Changing a nanobody against a baseplate assembly protein

The target is the baseplate assembly protein from Caproicibacterium: MLNQLLQAAPVQEPAQMGKITGAANVQTLTDYAGVQMCAPWGVRWRAPDGTRAVLLKTEDGVVCTGVPFDGTTLQPGELLLCAEGGAQIYLKANGEVVINGQTFPAVKQERANGNSN

The starting nanobody, numbered sequentially rather than by an antibody scheme: QVQLVESGGGLVQPGRSLRLSCAASGYTVSNKRGAWYRQAPGKQRELVASISDGGILNYADSVKGRFTISRDNGKNTVYLQMNSLKPEDTAVYYCNVDFTPYWGQGTQVTVSS

Predicted complex (target, then binder):
Amino acid sequence: MLNQLLQAAPVQEPAQMGKITGAANVQTLTDYAGVQMCAPWGVRWRAPDGTRAVLLKTEDGVVCTGVPFDGTTLQPGELLLCAEGGAQIYLKANGEVVINGQTFPAVKQERANGNSN
Amino acid sequence: QVQLVESGGGLVQPGRSLRLSCAASGYTVSNKRGAWYRQAPGKQRELVASISDGGILNYADSVKGRFTISRDNGKNTVYLQMNSLKPEDTAVYYCNVDFTPYWGQGTQVTVSS
């Protein structure tokens, strides 16, 4: 089974934990500059200094893959966007959206009976 | 399930001290961001102090040197020690842990002569 020996030699380095110290700087045992942040396309974030970060080494340099968190602060099926100043967009499992404490109801089909406008 | 309960506010004279407490239940505060915000009537809620998940402390300029945030993992509580209180510190104070969308009712701090 020569194929198994070839598959047992991955070239990727292990992920590292670091501490964000600037827009593109992360401190580990080795301080990194020029670190790129990974996020879904169209989403940009900049965490405050002291935030823990997960780093990977790639062929194009060191990237930050994200900030670890545990899931105990949300219920299953929820999404949350938040920022340092307290702004929040919270998508609840029941379909409600809460923006800075203001609740927007879940989508309904009630517009069918409001067509008569 | 996740709850935050603020306490320790009150009416005090300028120059006095208060210690605010934020008791969390339904999850732990250890290794999580803790923060205190305040909101005065007619004003926006503002960040007062934070302790990052990595333990770095940040303070609003208006409270630096007077306020200290801390975290007690054994009591599952985040604190705000407020010294040298001024009338402009009058506000309702809210805590937050790990950016949870579950806010408490806050605790009123009133500083007046």
């Amino acid at each position: 089974m020569l194929n198994q020996l070839l598959q047992a030699a991955p070239v990727q380095e292990p992920a590292q934990m670091g501490k964000i110290t600037g827009a593109a700087n992360v401190q580990t045992l080795t301080d990194y500059a020029g670190v790129q942040m990974c996020a879904p396309w169209g989403v940009r974030w900049r965490a405050p200094d002291g935030t823990r970060a997960v780093l990977l080494k790639t062929e194009d340099g060191v990237v930050c893959t994200g900030v670890p968190f545990d899931g105990t602060t949300l219920q299953p099926g929820e999404l949350l966007l938040c920022a340092e100043g307290g702004a929040q967009i919270y998508l609840k499992a029941n379909g409600e959206v809460v923006i800075n404490g203001q609740t927007f109801p879940a989508v309904k089909q009630e517009r069918a009976n409001g067509n008569s406008n | 399930q996740v709850q935050l309960v603020e306490s320790g506010g009150g009416l005090v004279q300028p120059g006095r001290s208060l210690r605010l407490s934020c008791a969390a239940s339904g999850y732990t505060v250890s290794n999580k961001r803790g923060a205190w915000y305040r909101q005065a009537p007619g004003k926006q809620r503002e960040l007062v102090a934070s302790i990052s998940d990595g333990g770095i402390l940040n303070y609003a300029d208006s409270v630096k040197g007077r306020f200290t945030i801390s975290r007690d993992n054994g009591k599952n509580t985040v604190y705000l020690q407020m010294n040298s209180l001024k009338p402009e510190d009058t506000a309702v104070y809210y805590c937050n842990v790990d950016f949870t969308p579950y806010w408490g009712q806050g605790t009123q701090v009133t500083v007046s002569s």

All structures and outcomes here are computed predictions, untested by experiment.

The first trial is Tyr27Asn+Asp53Glu. The binder's Tyr27, in CDR1, rests on target Thr73, while Asp53, in CDR2, lies against target Arg52 and hydrogen bonds to its backbone. Is the variant predicted to bind worse? No, about equally, so the starting sequence remains the working design. Asn27 hydrogen bonds to target Thr72, and Glu53 stays against Arg52 without the backbone bond. The gains and losses may cancel.

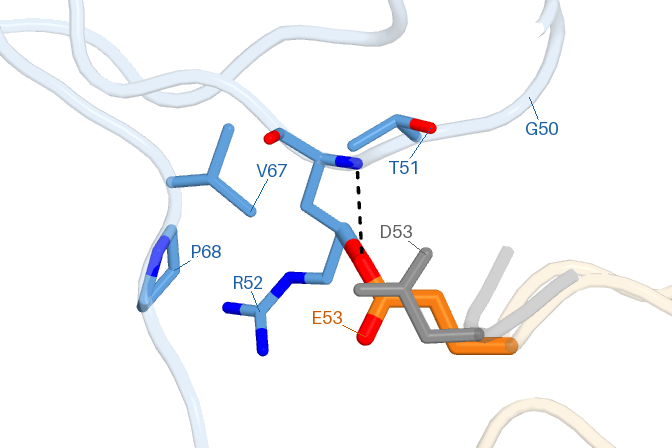
Asp53Glu near target Thr51 and Arg52, with the old side chain gray, the new one orange and target residues blue. Here and below, any dashes link polar atoms that lie close in one sampled model; a bond that most other predictions lack is treated as absent in the text.

Next comes Arg33Asn+Asp53Gln. Arg33, in CDR1, forms a salt bridge with target Glu84 and bonds to its backbone, while Asp53 holds target Arg52. Is the pair predicted to be harmful or helpful? Harmful, apparently, and it is dropped. The variant cannot be placed reliably on the target. Short, neutral asparagine cannot replace arginine's salt bridge, a plausible cause, though Gln53 may contribute.

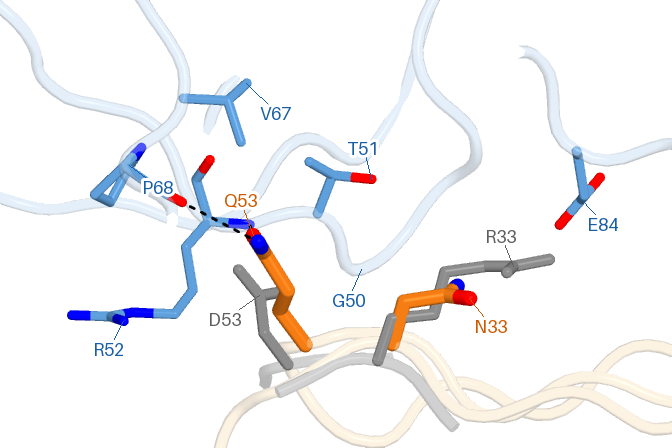
Arg33Asn and Asp53Gln, with target Arg52 and Glu84.

In CDR3, Pro101 sits against target Leu74 and Tyr90. What is the expected affinity change for Pro101Lys? A decrease, so proline stays. The modelled binding position becomes uncertain, leaving no contacts to interpret. A charged side chain may be poorly suited to this largely hydrophobic patch.

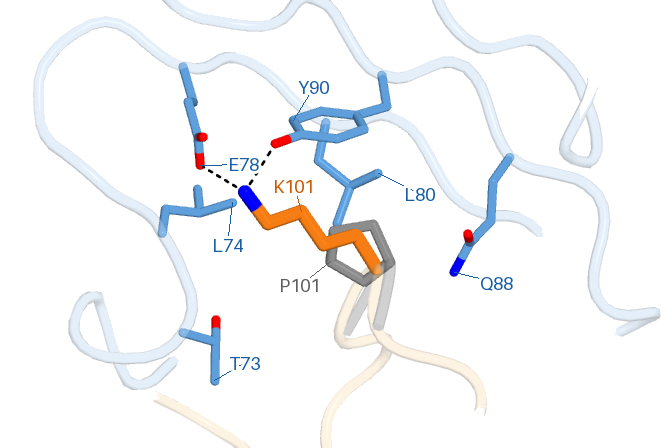
Pro101Lys beside target Leu74, Leu80 and Tyr90.

The binder's Ser52, in CDR2, hydrogen bonds to the backbone of target Gly50. How does Ser52Leu alter the predicted interaction? It leaves it essentially unaltered, and serine is kept. Leucine has no hydroxyl to offer but leans on Gly50, so nonpolar contact may make up for the missing bond.

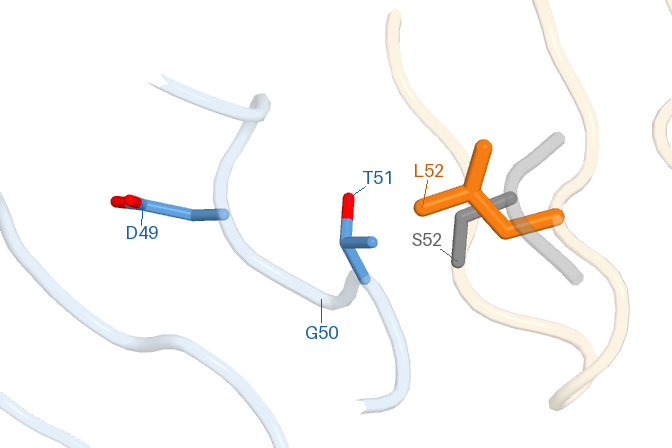
Ser52Leu beside target Asp49, Gly50 and Thr51.

Asp98, in CDR3, touches target Thr73. Is Asp98Tyr worth synthesizing for tighter binding? Probably not; predicted binding looks unchanged, and the working design stands. Tyrosine spreads across target Phe69, Asp70 and Thr73 and bonds to the Asp70 backbone, while the binder's Val2 also reaches Thr73. The added contact brings no evident benefit, for reasons the structure leaves open.

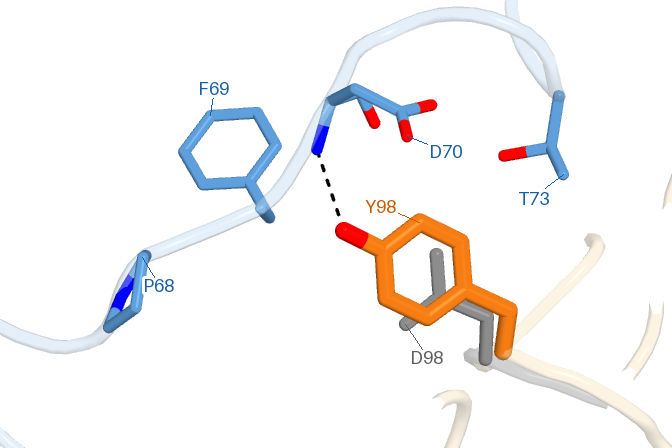
Asp98Tyr with target Phe69, Asp70 and Thr73.

The binder's Ser50, in CDR2, only grazes target Glu84. Phe99, in CDR3, lies on target Cys82, and its backbone bonds to target Gln88. If we make Ser50Asp+Phe99Ile, do we lose predicted affinity? Yes, it falls sharply, and both changes are discarded. No dependable binding arrangement emerges. Asp50 could repel Glu84, and branched isoleucine could fit poorly where a flat ring sat, but this trial cannot separate the two.

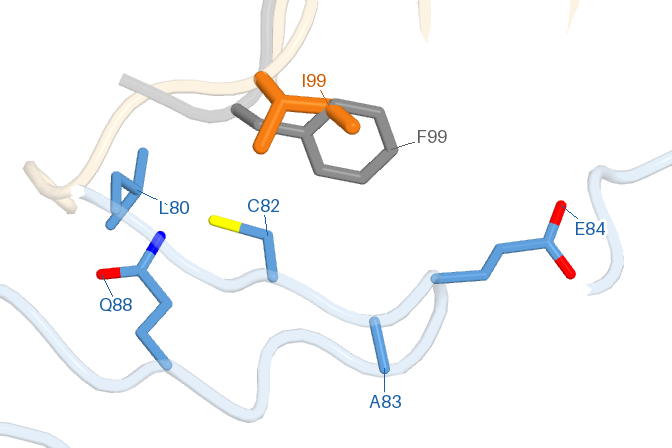
Phe99Ile near target Cys82, Glu84 and Gln88.

Asp53Asn+Phe99Tyr alters the binder's contacts with target Arg52 and Cys82, respectively. Is this variant expected to bind worse? No, better, and it becomes the working design. Asn53 keeps the Arg52 backbone bond and also touches target Thr51. Tyr99 retains the Cys82 and Gln88 contacts, and now meets and hydrogen bonds to target Glu84. Elsewhere, binder Asp98 bonds to the target's Asp70 backbone and binder Thr100 meets Thr73. Adding a hydroxyl while preserving the ring is an appealing explanation, though the credit belongs to the pair.

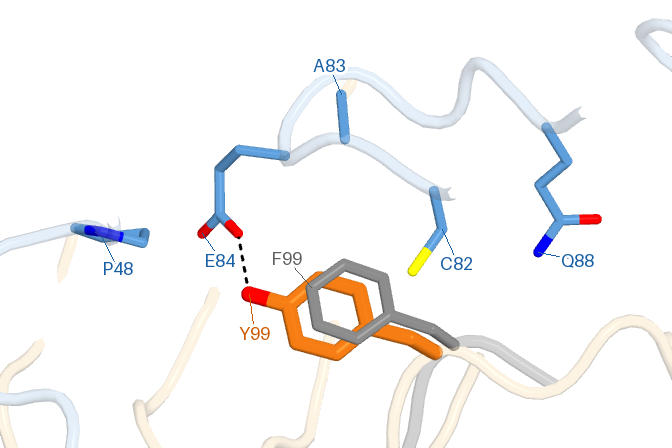
Phe99Tyr with target Cys82, Glu84 and Gln88.

Gly54, in CDR2, uses its backbone to hydrogen bond with target Lys19 and the backbone of target Gly50. Is Gly54Asn helpful or harmful in the prediction? Harmful, apparently, so glycine remains. Asn54 bonds to the Gly50 backbone, but the link to Lys19 is gone. Glycine can adopt backbone angles that other residues find costly, and this loop may depend on that.

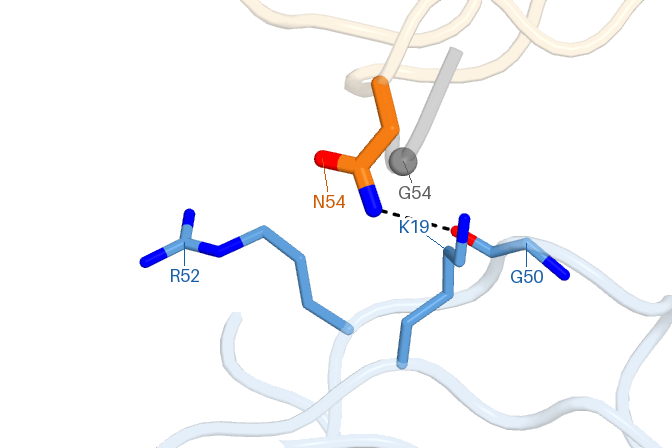
Gly54Asn among target Lys19, Gly50 and Arg52.

In the working design, CDR3's Tyr102 hydrogen bonds to the backbone of target Thr73. What affinity change is expected from Tyr102Phe? None to speak of, and tyrosine is retained. Phenylalanine loses the bond and only brushes target Thr73 and Tyr90, which suggests that the hydroxyl contributes little.

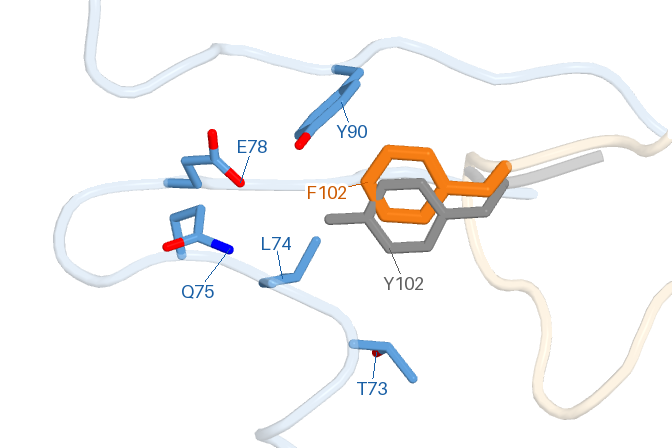
Tyr102Phe near target Thr73 and Tyr90.

The binder's Ser50 now hydrogen bonds to target Glu84, and Tyr102 still bonds to target Thr73. What does Ser50Tyr+Tyr102Val do to the modelled interaction? It diminishes it, so neither change is kept. Tyr50 gives up Glu84 to lie on target Pro48 and bond to the Asp49 backbone, while Val102 makes no lasting contact. Since the hydroxyl at 102 seemed dispensable, the cost may come from losing that ring, from enlarging position 50, or both.

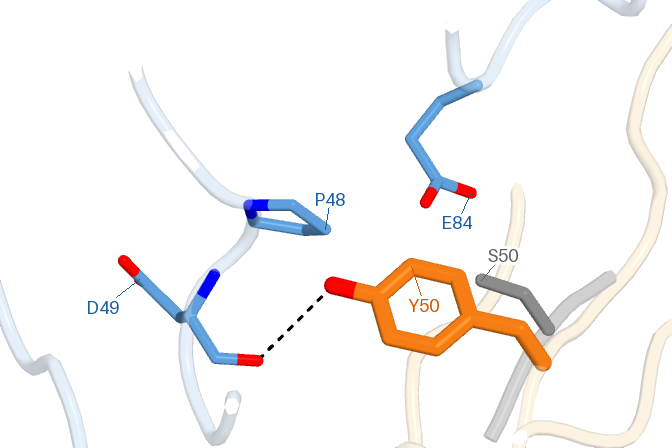
Ser50Tyr with target Pro48, Asp49 and Glu84.

Gly54His+Gly55Tyr replaces adjacent CDR2 glycines, the first bonded to target Lys19 and Gly50, the second just skimming Gly50. Is it worth making for tighter binding? No, it is predicted to bind worse and is set aside. His54 leans on target Arg52, and Tyr55 finds no stable partner. The binder's Ser52, Asn53 and Asp98 all lose their bonds to the target backbone, as though the bulky rings had shifted the loop and disturbed the wider fit.

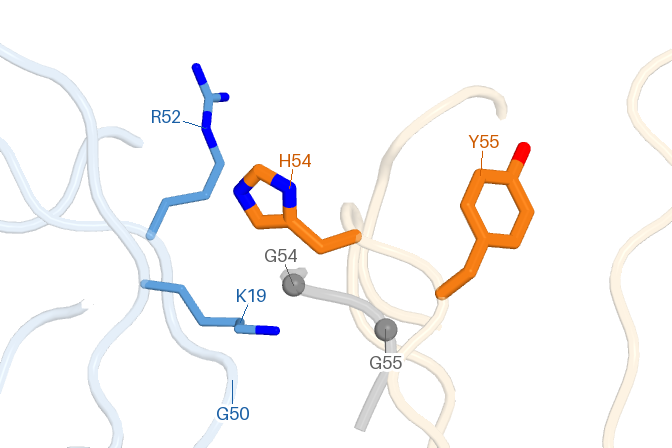
Gly54His and Gly55Tyr near target Lys19, Gly50 and Arg52.

Gly54Asn+Thr100Ser changes the glycine bonded to target Lys19 and Gly50, along with a CDR3 threonine that touches target Thr73 and bonds through its backbone to Gln88. Do we lose predicted affinity? Yes, it falls, and the working design stays. Ser100 preserves threonine's contacts, but Asn54 hardly reaches its neighbours. Binder Lys32 gains a bond to target Thr72, while it and Asp98 lose contacts with target Asp70. Gly54Asn was unfavorable alone, making it the likelier cause.

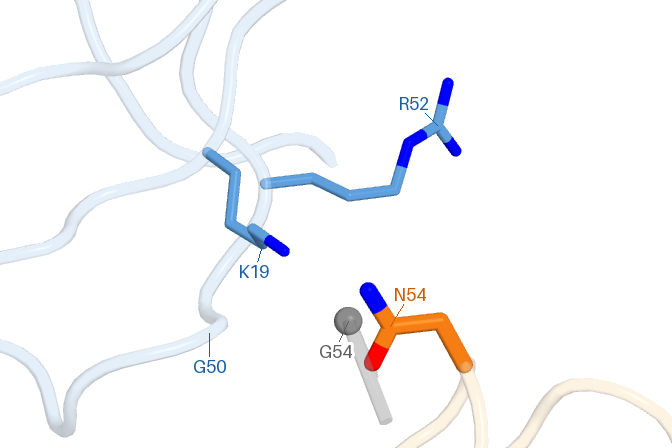
Gly54Asn shown with target Lys19 and Gly50.

Asn58, in CDR2, has no consistent contact with the target, while Pro101 nestles against target Leu74, Leu80 and Tyr90. Is Asn58Arg+Pro101Gln predicted to bind worse? No, better, and both changes enter the working design. Gln101 stays against Leu80 and Tyr90 and adds hydrogen bonds to Tyr90 and the target's Thr73 backbone. Arg58 makes only glancing contact with target Asp49. Unlike the earlier lysine, glutamine offers hydrogen bonding without a charge, which may suit this patch, although its effect is not isolated.

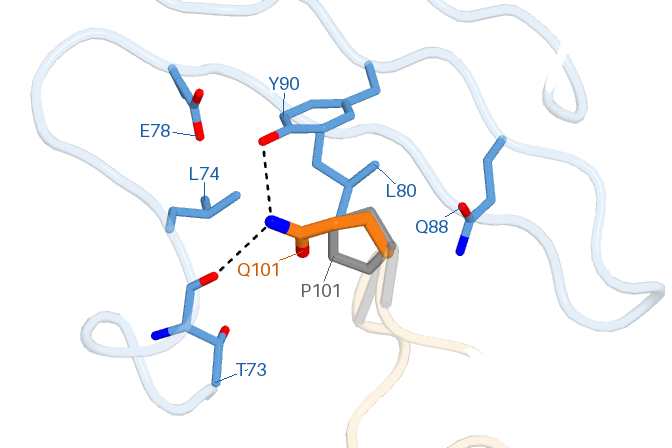
Pro101Gln with target Thr73, Leu80 and Tyr90.

The binder's Ser52 now both touches target Gly50 and bonds to its backbone. Should we expect Ser52Thr to be harmful or helpful? Helpful, apparently, and it is carried forward. Threonine keeps both interactions, and binder Arg58 now settles on target Pro48 and bonds to the Asp49 backbone. Where leucine traded the hydroxyl for bulk, threonine keeps it and adds a methyl group, perhaps steadying CDR2.

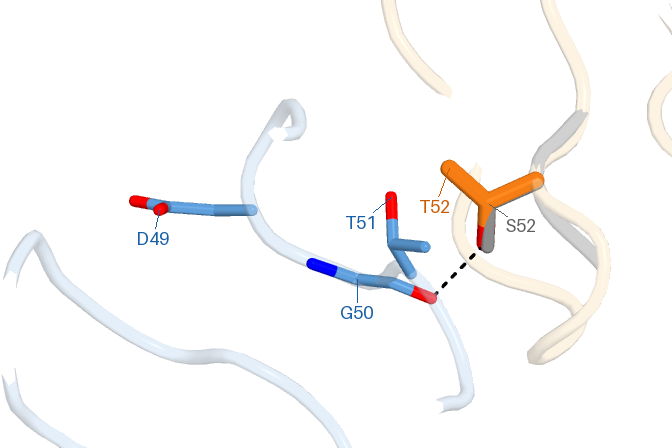
Ser52Thr alongside target Asp49, Gly50 and Thr51.

The binder's Tyr27 rests on target Thr73, and Tyr99 lies against target Cys82 and Glu84, hydrogen bonding to the latter. What is the expected affinity change for Tyr27Lys+Tyr99Ile? A large decrease, so both tyrosines stay. Lys27 bonds to Thr73, but Ile99 keeps only Cys82. Binder Arg33 loses its bond to the Glu84 backbone, Thr100 and Tyr102 leave Thr73, and Asp98 sits close to the like-charged target Asp70. Ile99 features in both steep predicted losses, which casts suspicion on it, though it was never tried alone.

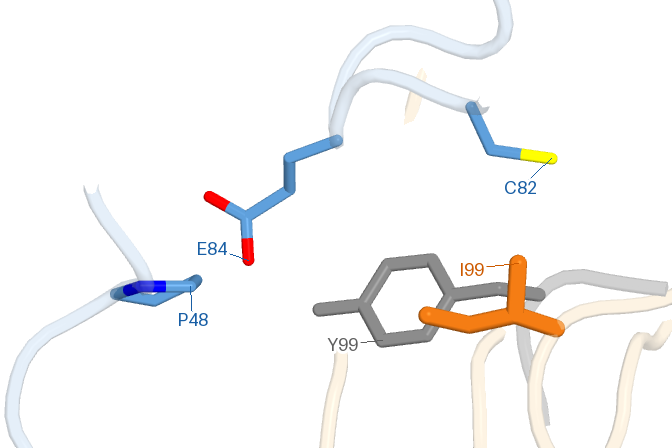
Tyr99Ile near target Pro48, Cys82 and Glu84.

Gly54's backbone bonds to target Lys19, and its CDR2 neighbour Ile56 lies across target Lys19 and Gly50. How does Gly54Asp+Ile56Val alter the predicted interaction? It is diminished, and the pair is not kept. Asp54 forms a salt bridge with Lys19, but the shorter Val56 scarcely reaches Gly50. Binder Thr52 and Asn53 lose their bonds to the target backbone, and Lys32 loses close contact with target Asp70 as Tyr27 gains it. The salt bridge apparently cannot pay for the disturbed loop.

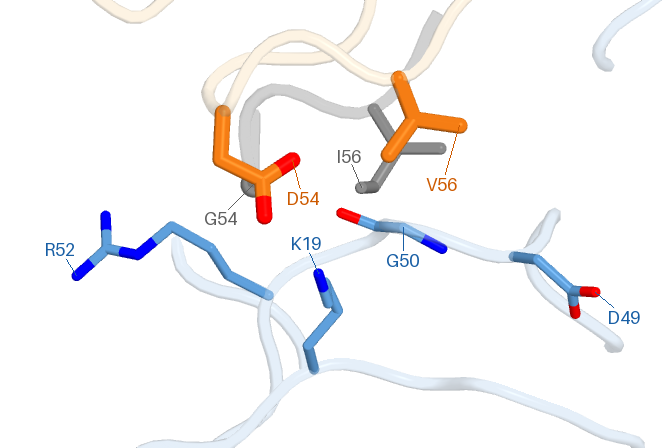
Gly54Asp and Ile56Val with target Lys19, Gly50 and Arg52.

The best design overall carries Ser52Thr+Asp53Asn+Asn58Arg+Phe99Tyr+Pro101Gln. It is predicted to bind far better than the start, with moderate confidence in the modelled interface.

Its sequence is: QVQLVESGGGLVQPGRSLRLSCAASGYTVSNKRGAWYRQAPGKQRELVASITNGGILRYADSVKGRFTISRDNGKNTVYLQMNSLKPEDTAVYYCNVDYTQYWGQGTQVTVSS

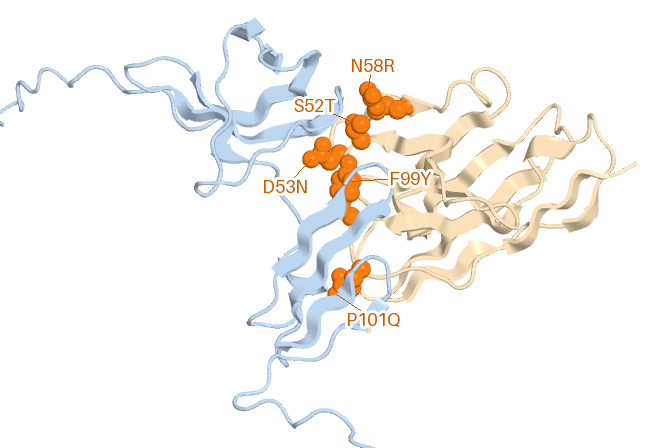
The final complex, with the target pale blue, the binder pale orange and side chains that differ from the start as orange spheres.

What does this target want from a binder? Around its Glu84, the predictions favor a positive Arg33 and an aromatic hydrogen bonder, Tyr99, which also covers target Cys82. The binder's framework Tyr37 and Leu47 support this patch, and Lys32 pairs with target Asp70, though none of those three was varied. In CDR3, the favored design has Thr100 bonding through its backbone to target Gln88 and a neutral, polar Gln101 reaching target Thr73, Leu80 and Tyr90.

Along the target's stretch from Pro48 to Arg52, the predictions favor a compact CDR2 that bonds to the target backbone: a small, hydroxyl-bearing Thr52, an amide at 53 as in the retained asparagine, and a long Arg58, with Gly54 and Ile56 meeting target Lys19. Of the retained changes, only Thr52 showed its benefit alone.

The predictions argue against replacing Gly54 or putting lysine at 101. From paired changes, they also caution against isoleucine at 99, losing Arg33, acid or bulk at 50, and losing the ring at 102. Positions 27 and 98 tolerated asparagine and tyrosine, respectively, without gain. Extra contacts alone did not ensure better predicted binding, and the favored changes largely preserved the existing hydrogen bonds while adding to them.